# Engineering an antibody Fv against a Dysgonomonas PepSY domain-containing protein

The target is a PepSY domain-containing protein from Dysgonomonas.

Target sequence: MNKLHISFISMLMTLLLFSCKELTTEGLRQHIKEEITTEVAQINGVKVIDFQMVHEQGNYYNGTLTTKENGEVFVYDVIVTYDGSNYKWEIITE

Starting Fv, numbered sequentially along each chain: VH: EVQLVESGGGLIQPGGSLRLSCAASGFTFSKYWMSWVRQAPGKGLEWVSVILKTGFAYYADSVKGRFTISRDNSKNTLYLQMSSLRAEDTAVYYCARLHNTVLEYWGQGTMVTVSS VL: DIQMTQSPFTLSASVGDRVTITCRASQSIDGLLNWYQQKPGKAPKLLIYAADSLQSGVPSRFSGSESGTDFTLTISSLQPEDFATYYCQQGLRYPFTFGQGTKVEIK

This is the structural model for those sequences.
């Protein structure tokens, strides 16, 4: 039985860099995975299973988010930008 | 009915280039991730690449830097541009529709033979 | 990369036999395990997704189960059309990986 997809709210996140150290692609992935996981923990029956991300070009990264939502697996595109100081991510829902 | 039809396979020399096509019908092509999977003669299945709805792609390490997956949503067609071909790339190449980690539907495959 | 170890590589059986094929993941894959059937000269066909969910149109004699990182495909009563090669595939993360396959042959 298919459940209604739970829409993720697009999040604009600013990373405050007290150390002024740029994140590697893996470091960025871990930060974003943690943030997405925190956001979905507020949604009953939804959990993050995996998040992969690769650098596309310039400030753009492309991610894939795998969730389990009331027992059913879903995979989403995630658009990520990171300019060395600030990053944003948006889960593309349909 | 979902249909996937590969074409463009053939005999090519090592170091050569070849472009495979996969014509899709029976579904809204732009809503799905698409994948290539290959099978060397007498061997198992090997995942090759996936293209996301956004056009971004992941590749197996064995083909990274040599193969490029692409899609044309207006033509409902998936492509695999292969370059710097090697004998170990010899395989039947399948296109498949990917949905939520599952290779749901597969084409019939097209044979690529890399031989001197 | 997540390694998928499939066993046995070859299995001889008779029509009517109960057949069990095992696939083990090198790490947890959260039940994201798919099973495919491939007959000679044909493309693979999806049988089971998400460890135990039967694809539409697949006979009910096929079933899947999971225990930790061990996954099992069972054919409760083997039919003549079931002589084929079976592959498992993990779907948790790229690169997707397959088991080496299990060929089910006539005894």

All structures and outcomes here came from computer models, and none was checked at the bench.

## 1. VH F56R

VH Phe56, in CDR-H2, lay against target Val54, Glu56 and Asn62. With arginine there, predicted binding improved greatly, and this mutant became the parent.

The arginine formed salt bridges with target Glu56 and Asp77, and hydrogen bonds to Asn62 and the backbone of Tyr61 and Val78. A long, positive side chain probably suited this acidic, polar patch.

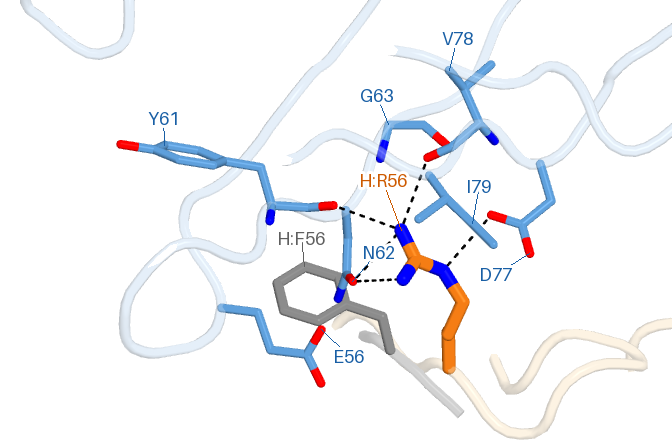
VH F56R near target Glu56, Asn62 and Asp77, with the old side chain in gray, the new one in orange and target residues in blue. Only one of the repeated predictions is pictured each time, with dashes for its possible hydrogen bonds; the text follows the consensus of the predictions, so the two can differ.

## 2. VH T54H/T101I and VL R93I

VH Thr54 hydrogen-bonded to target Asp77, and VH Thr101 grazed Val73 and Val75. VL Arg93 paired with target Asp50 and touched Gln52. Predicted binding fell sharply.

The complex could not be modelled reliably, so there were no new contacts to read. Isoleucine cannot replace a salt bridge, but any of the changes could have been responsible.

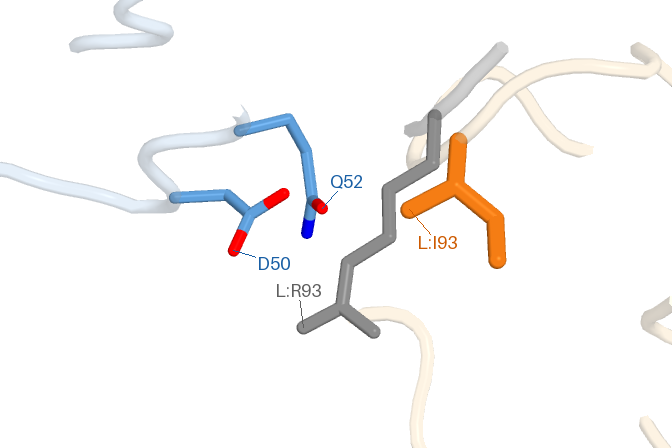
VL R93I with target Asp50 and Gln52.

## 3. VH R56H and VL D30S/L92D

VH Arg56 bridged target Glu56 and Asp77, while VL Asp30 touched target Ile49 and VL Leu92 touched Asp50. This combination greatly reduced predicted binding.

Again, no trustworthy pose emerged. Histidine is shorter than arginine and mostly neutral, and VL Asp92 would put a negative charge beside target Asp50. Both are plausible liabilities.

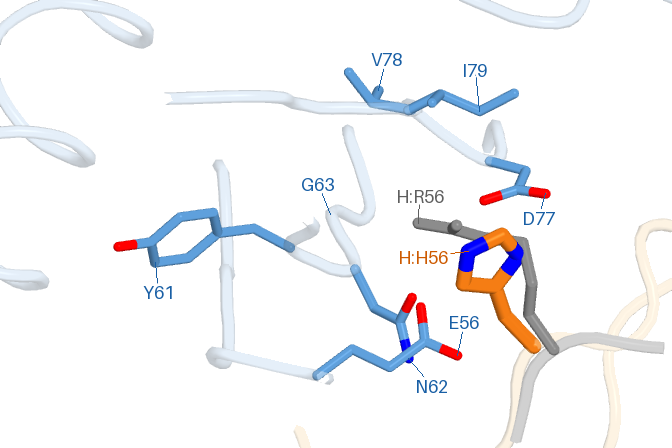
VH R56H overlaid on the parent's pose, near target Glu56, Asn62 and Asp77.

## 4. VH R56K/N100L and VL Y49R/R93Y

Besides the salt-bridging VH Arg56 and VL Arg93, this mutant replaced VH Asn100, which hydrogen-bonded to the backbone of target Val73 and Val75. Framework residue VL Tyr49 had no consistent contact. Predicted binding was far weaker.

The binding mode was too uncertain to interpret. Leucine cannot make asparagine's side-chain hydrogen bonds and tyrosine lacks arginine's charge, so several polar anchors may have gone at once.

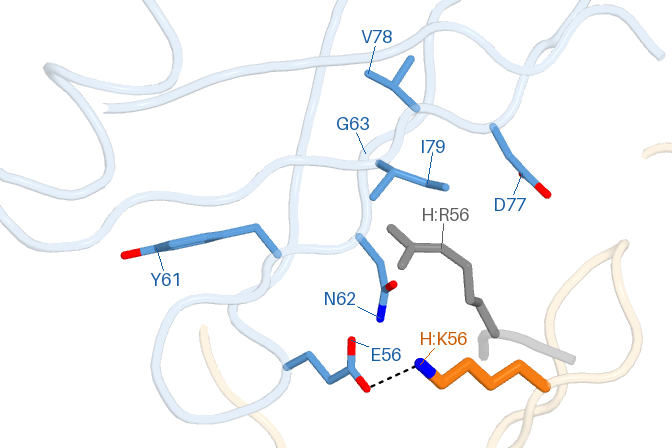
VH R56K with target Glu56, Asn62 and Asp77.

## 5. VH W33Y/L52K/R56Y and VL G31E

VH Trp33 lay across target Val75, Tyr76 and Asp77, VH Leu52 touched Asp77, and VH Arg56 bridged Glu56 and Asp77. VL Gly31 made no lasting contact. Predicted binding improved, making this the new parent.

VH Lys52 now paired with target Asp77 and hydrogen-bonded to Asn62, Thr64 and the Gly63 backbone. VH Tyr56 covered target Val54, Glu56 and Asn62, VH Tyr33 made only light contact, and VL Glu31 gained a salt bridge to target Lys68. The lysine seemed to inherit much of the arginine's role, although no change was tested separately.

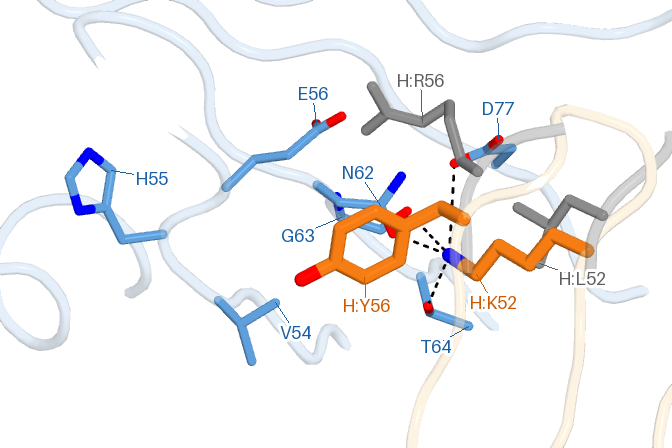
VH R56Y/L52K with target Val54, Glu56, Asn62, Gly63, Thr64 and Asp77.

## 6. VH Y33M/Y56T/Y58F and VL L32M

VH Tyr33 skimmed target residues 75–77, and VH Tyr56 covered Val54, Glu56 and Asn62. VH Tyr58 touched target Val54 and hydrogen-bonded to Thr64, while VL Leu32 met Val73. The result was reduced predicted binding.

VH Met33 touched target Val75, and VL Met32 added Ile49 and Thr66. However, VH Thr56 reached only Asn62, and VH Phe58 had no hydroxyl for Thr64. These losses may have outweighed the extra packing.

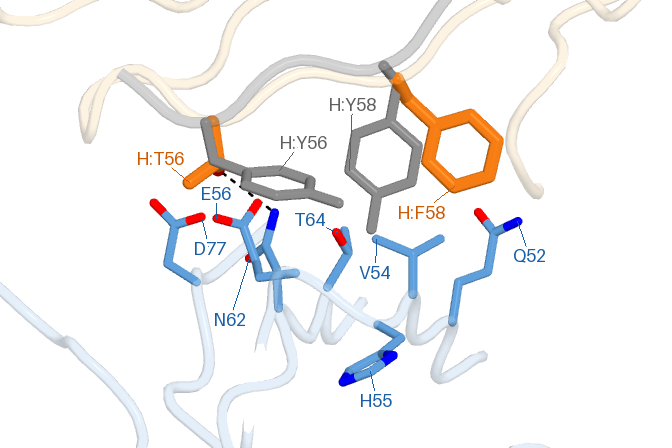
VH Y56T/Y58F with target Val54, Glu56, Asn62 and Thr64.

## 7. VH T101L

VH Thr101, in CDR-H3, only brushed target Val73 and Val75. Leucine in its place cut predicted binding severely.

It did rest against target Val75, and the small contact shifts elsewhere did not explain such a drop. Perhaps threonine's size or hydroxyl helped shape the loop carrying VH Asn100.

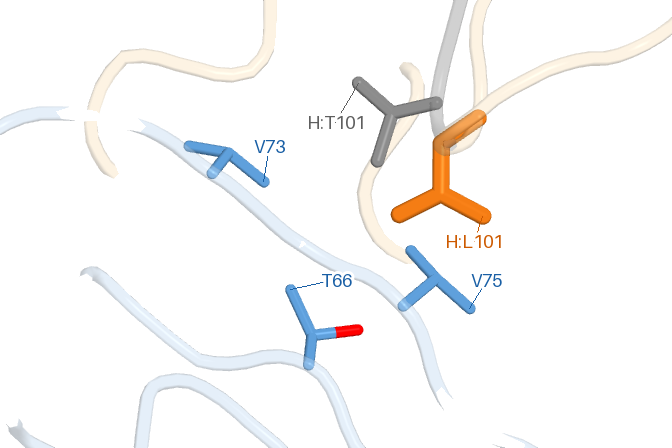
VH T101L with target Thr66, Val73 and Val75.

## 8. VL Y94F

VL Tyr94, in CDR-L3, touched target Gln52 and Thr64 and made a backbone hydrogen bond with Gln52. Predicted binding was essentially unchanged, and the parent was kept.

Phenylalanine lost the packing but preserved the backbone bond, suggesting that the hydroxyl contributed little.

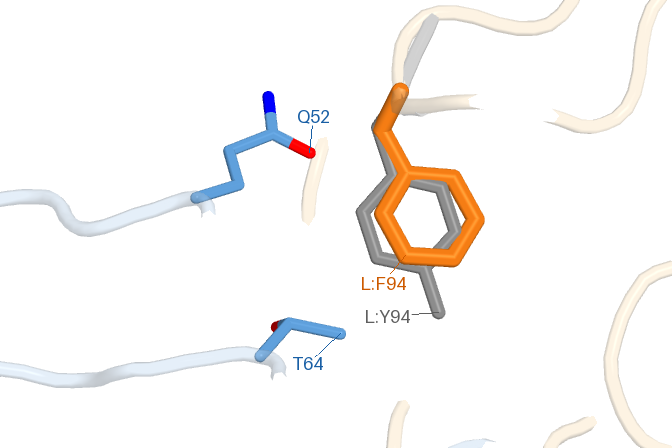
VL Y94F with target Gln52 and Thr64.

## 9. VH Y58M

VH Tyr58 offered its ring to target Val54 and its hydroxyl to Thr64. Swapping it for methionine reduced predicted binding.

The new side chain found no stable contact with the target. A flexible chain was probably a poor substitute for a broad, rigid ring on this strand surface.

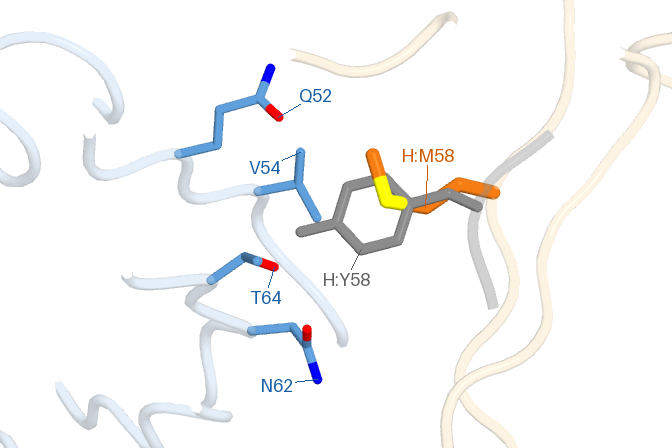
VH Y58M with target Val54 and Thr64.

## 10. VH T54Y/Y58L/N100W and VL L32M

The replaced VH residues all made hydrogen bonds with the target: Thr54 to Asp77, Tyr58 to Thr64, and Asn100 to the Val73 and Val75 backbone. VL Leu32 touched target Val73. Predicted binding dropped steeply.

Those bonds all vanished. VH Trp100 still lay against target Phe74 and Val75, VH Leu58 against Val54 and VL Met32 against Val73, while VH Tyr54 hardly engaged. Nonpolar contact apparently could not compensate, perhaps least of all at the exposed backbone.

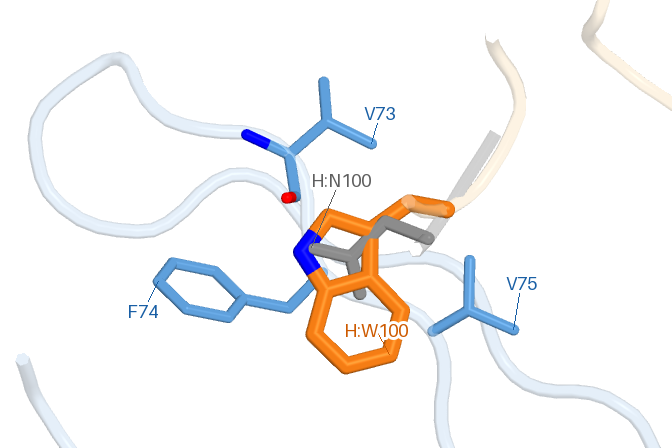
VH N100W with target Val73, Phe74 and Val75.

## 11. VH Y56K and VL D30Y/E31S/L32I

VH Tyr56 covered target Val54, Glu56 and Asn62. In CDR-L1, Asp30 and Glu31 both paired with target Lys68, Asp30 also touched Ile49, and Leu32 met Val73. This mutant showed a large reduction in predicted binding.

VH Lys56 gained a salt bridge to target Glu56 but left Val54. VL Tyr30 and Ile32 kept the nonpolar contacts, yet target Lys68 was left with a backbone hydrogen bond and no acidic partner. That lost charge pairing was a likely contributor.

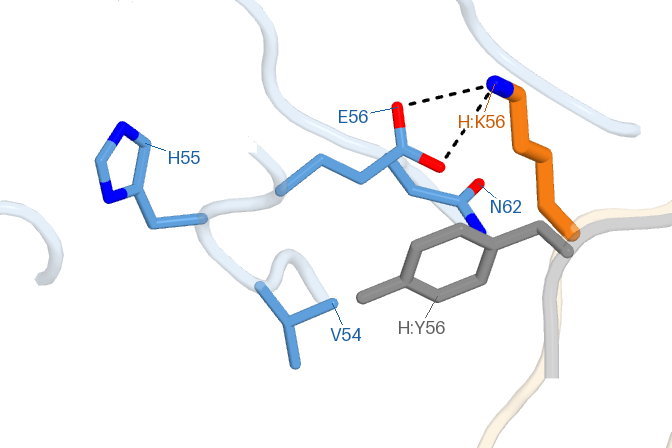
VH Y56K with target Val54, Glu56 and Asn62.

## 12. VH K52R/Y56A/Y58R

VH Lys52 bonded to target Asn62, Gly63, Thr64 and Asp77, while VH Tyr56 and Tyr58 both lay against Val54. Predicted binding was much reduced.

VH Arg52 kept the lysine's partners except the Gly63 backbone. VH Ala56 reached only target Asn62, and VH Arg58 touched Val54 without bonding to Thr64. Removing both rings while disturbing position 52 may have compounded the losses.

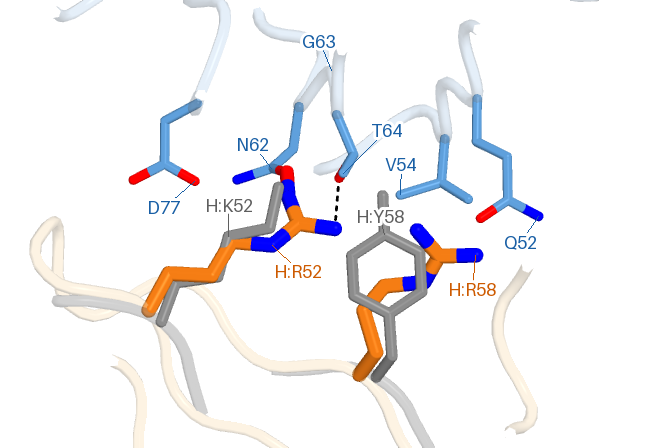
VH K52R/Y58R with target Val54, Asn62, Gly63, Thr64 and Asp77.

## 13. VH T101I and VL E31Y/R93N

VH Thr101 sat lightly by target Val73 and Val75. VL Glu31 and Arg93 formed salt bridges with target Lys68 and Asp50, respectively. Together the changes weakened predicted binding drastically.

VL Tyr31 merely leaned on target Lys68, VL Asn93 touched Gln52, and VH Ile101 met Val73. The missing charge pairs could explain this, but mutant 7 showed that altering position 101 could be costly by itself.

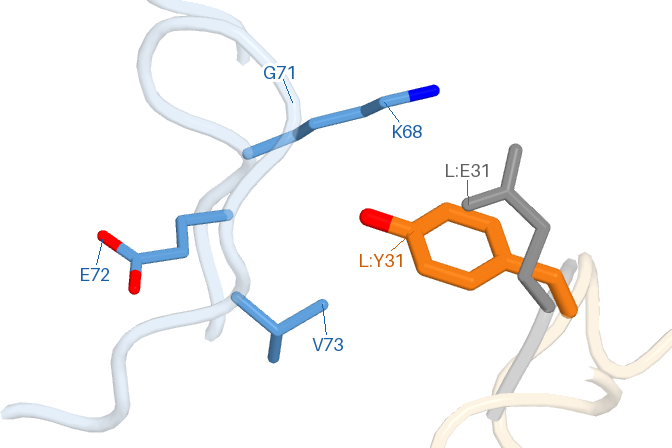
VL E31Y with target Lys68 and Val73.

## 14. VH Y58W

This change enlarged the ring of VH Tyr58, which touched target Val54 and hydrogen-bonded to Thr64. Predicted binding stayed about level, so tyrosine remained.

Tryptophan spread across target Gln52, Met53 and Val54, but the Thr64 bond went, as did the salt bridge from VH Lys52 to Asp77. Broader packing may have offset those losses, which would fit an aromatic doing better here than methionine.

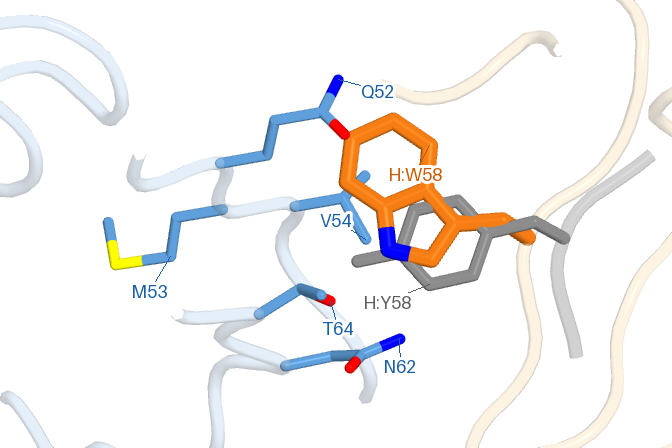
VH Y58W with target Gln52, Met53, Val54 and Thr64.

## 15. VH T54S/Y58P and VL D30Q/R93Y

VH Thr54 bonded to target Asp77, and VH Tyr58 engaged Val54 and Thr64. VL Asp30 and Arg93 paired with target Lys68 and Asp50. A major loss of predicted binding followed.

VH Pro58 lost touch with the target, and VH Ser54 only grazed it. VL Gln30 touched target Ile49 and VL Tyr93 touched Gln52, but neither formed a salt bridge, and VL Tyr94 let go of Gln52. Proline might also have distorted its strand, though no single cause could be isolated.

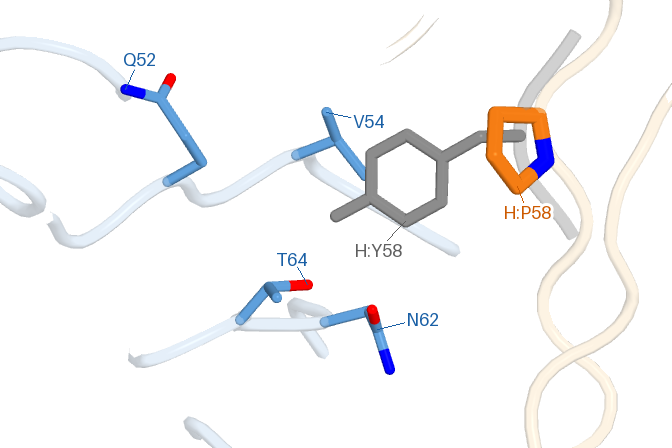
VH Y58P with target Gln52, Val54 and Thr64.

## 16. VH K52R

VH Lys52 paired with target Asp77 and hydrogen-bonded to Asn62, Thr64 and the Gly63 backbone. Arginine, now tested alone, reduced predicted binding.

It held target Asp77 and Thr64 but lost Asn62 and, as in mutant 12, Gly63. Positive charge was apparently not enough, and lysine's compact tip probably fitted this cluster of acceptors better.

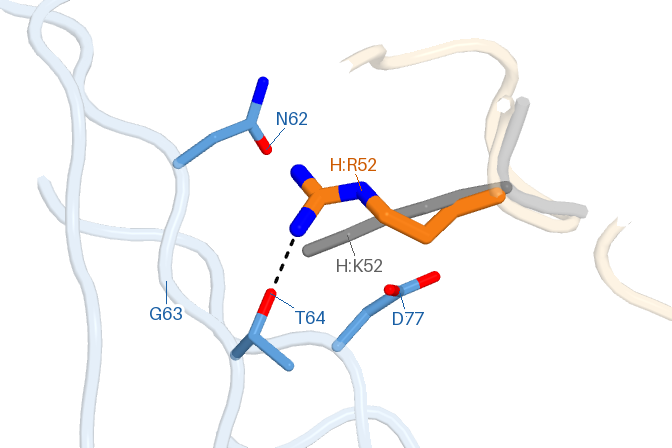
VH K52R with target Asn62, Gly63, Thr64 and Asp77.

## 17. VH Y56S

The ring of VH Tyr56 spanned target Val54, Glu56 and Asn62. Serine left predicted binding roughly where it was, and the parent stayed.

It gave up target Val54 but still touched Asn62 and gained a hydrogen bond to Glu56, perhaps an even trade. With VH Lys52 present, position 56 did not seem to require a ring.

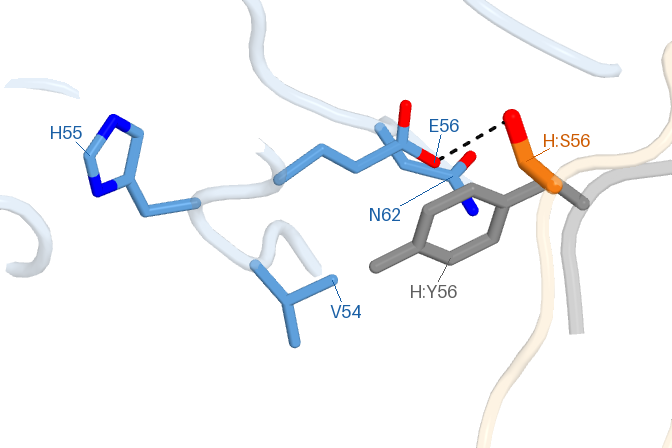
VH Y56S with target Val54, Glu56 and Asn62.

## 18. VH T54V/Y56F and VL G91A

VH Thr54 hydrogen-bonded to target Asp77, VH Tyr56 covered Val54, Glu56 and Asn62, and VL Gly91 had no regular contact. Predicted binding improved, and these changes were kept.

VH Phe56 retained the tyrosine's contacts, while neither VH Val54 nor VL Ala91 engaged the target consistently. VH Lys52 added packing against target Asn62 and Thr64. VH Tyr33 picked up the Asp77 hydrogen bond, but it had also done so in weaker mutants. The contacts therefore did not fully explain the gain, and subtle loop effects may have contributed.

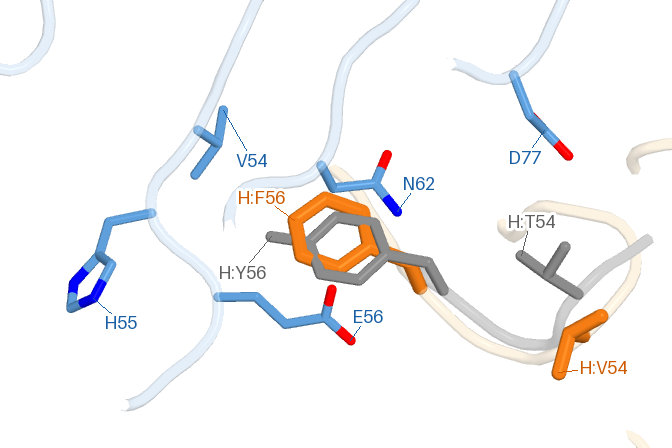
VH Y56F/T54V with target Val54, Glu56, Asn62 and Asp77.

## The final design and what this target wants

Mutant 18 was the best overall, with a confidently modelled interface and far better predicted binding than the start. It carried VH W33Y/L52K/T54V and VL G31E/G91A, with VH position 56 back at phenylalanine.

Final Fv: VH: EVQLVESGGGLIQPGGSLRLSCAASGFTFSKYYMSWVRQAPGKGLEWVSVIKKVGFAYYADSVKGRFTISRDNSKNTLYLQMSSLRAEDTAVYYCARLHNTVLEYWGQGTMVTVSS VL: DIQMTQSPFTLSASVGDRVTITCRASQSIDELLNWYQQKPGKAPKLLIYAADSLQSGVPSRFSGSESGTDFTLTISSLQPEDFATYYCQQALRYPFTFGQGTKVEIK

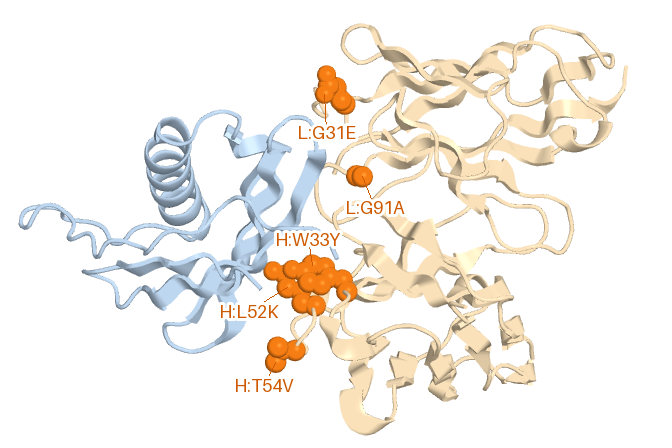
The final complex, with the target in pale blue, the Fv in pale orange and side chains that differ from the start as orange spheres.

The predictions favored a positive side chain reaching target Asp77 and bonding to the strand around Asn62. Arginine at VH 56 did this first, and lysine at VH 52 did it in later parents, where it outperformed arginine at the same position. VH Tyr33 supplied a further hydrogen bond to Asp77 in the final design.

Over target Val54, the models favored tyrosine or tryptophan at VH 58. VH 56 was more tolerant once Lys52 was in place, with serine matching tyrosine and phenylalanine in the best design. VL 94 accepted tyrosine or phenylalanine, both keeping the backbone bond to target Gln52.

The best designs also kept VH Asn100 against the backbone of target Val73 and Val75, acidic VL 30 and 31 near Lys68, VL Arg93 opposite Asp50, and VL Leu32 against Val73. The evidence here was less direct, since these positions only changed in combinations.

The predictions argued against larger aliphatic residues at VH 101, non-aromatic residues at VH 58, and trading away the Asn100 hydrogen bonds or the VL salt bridges for nonpolar contact.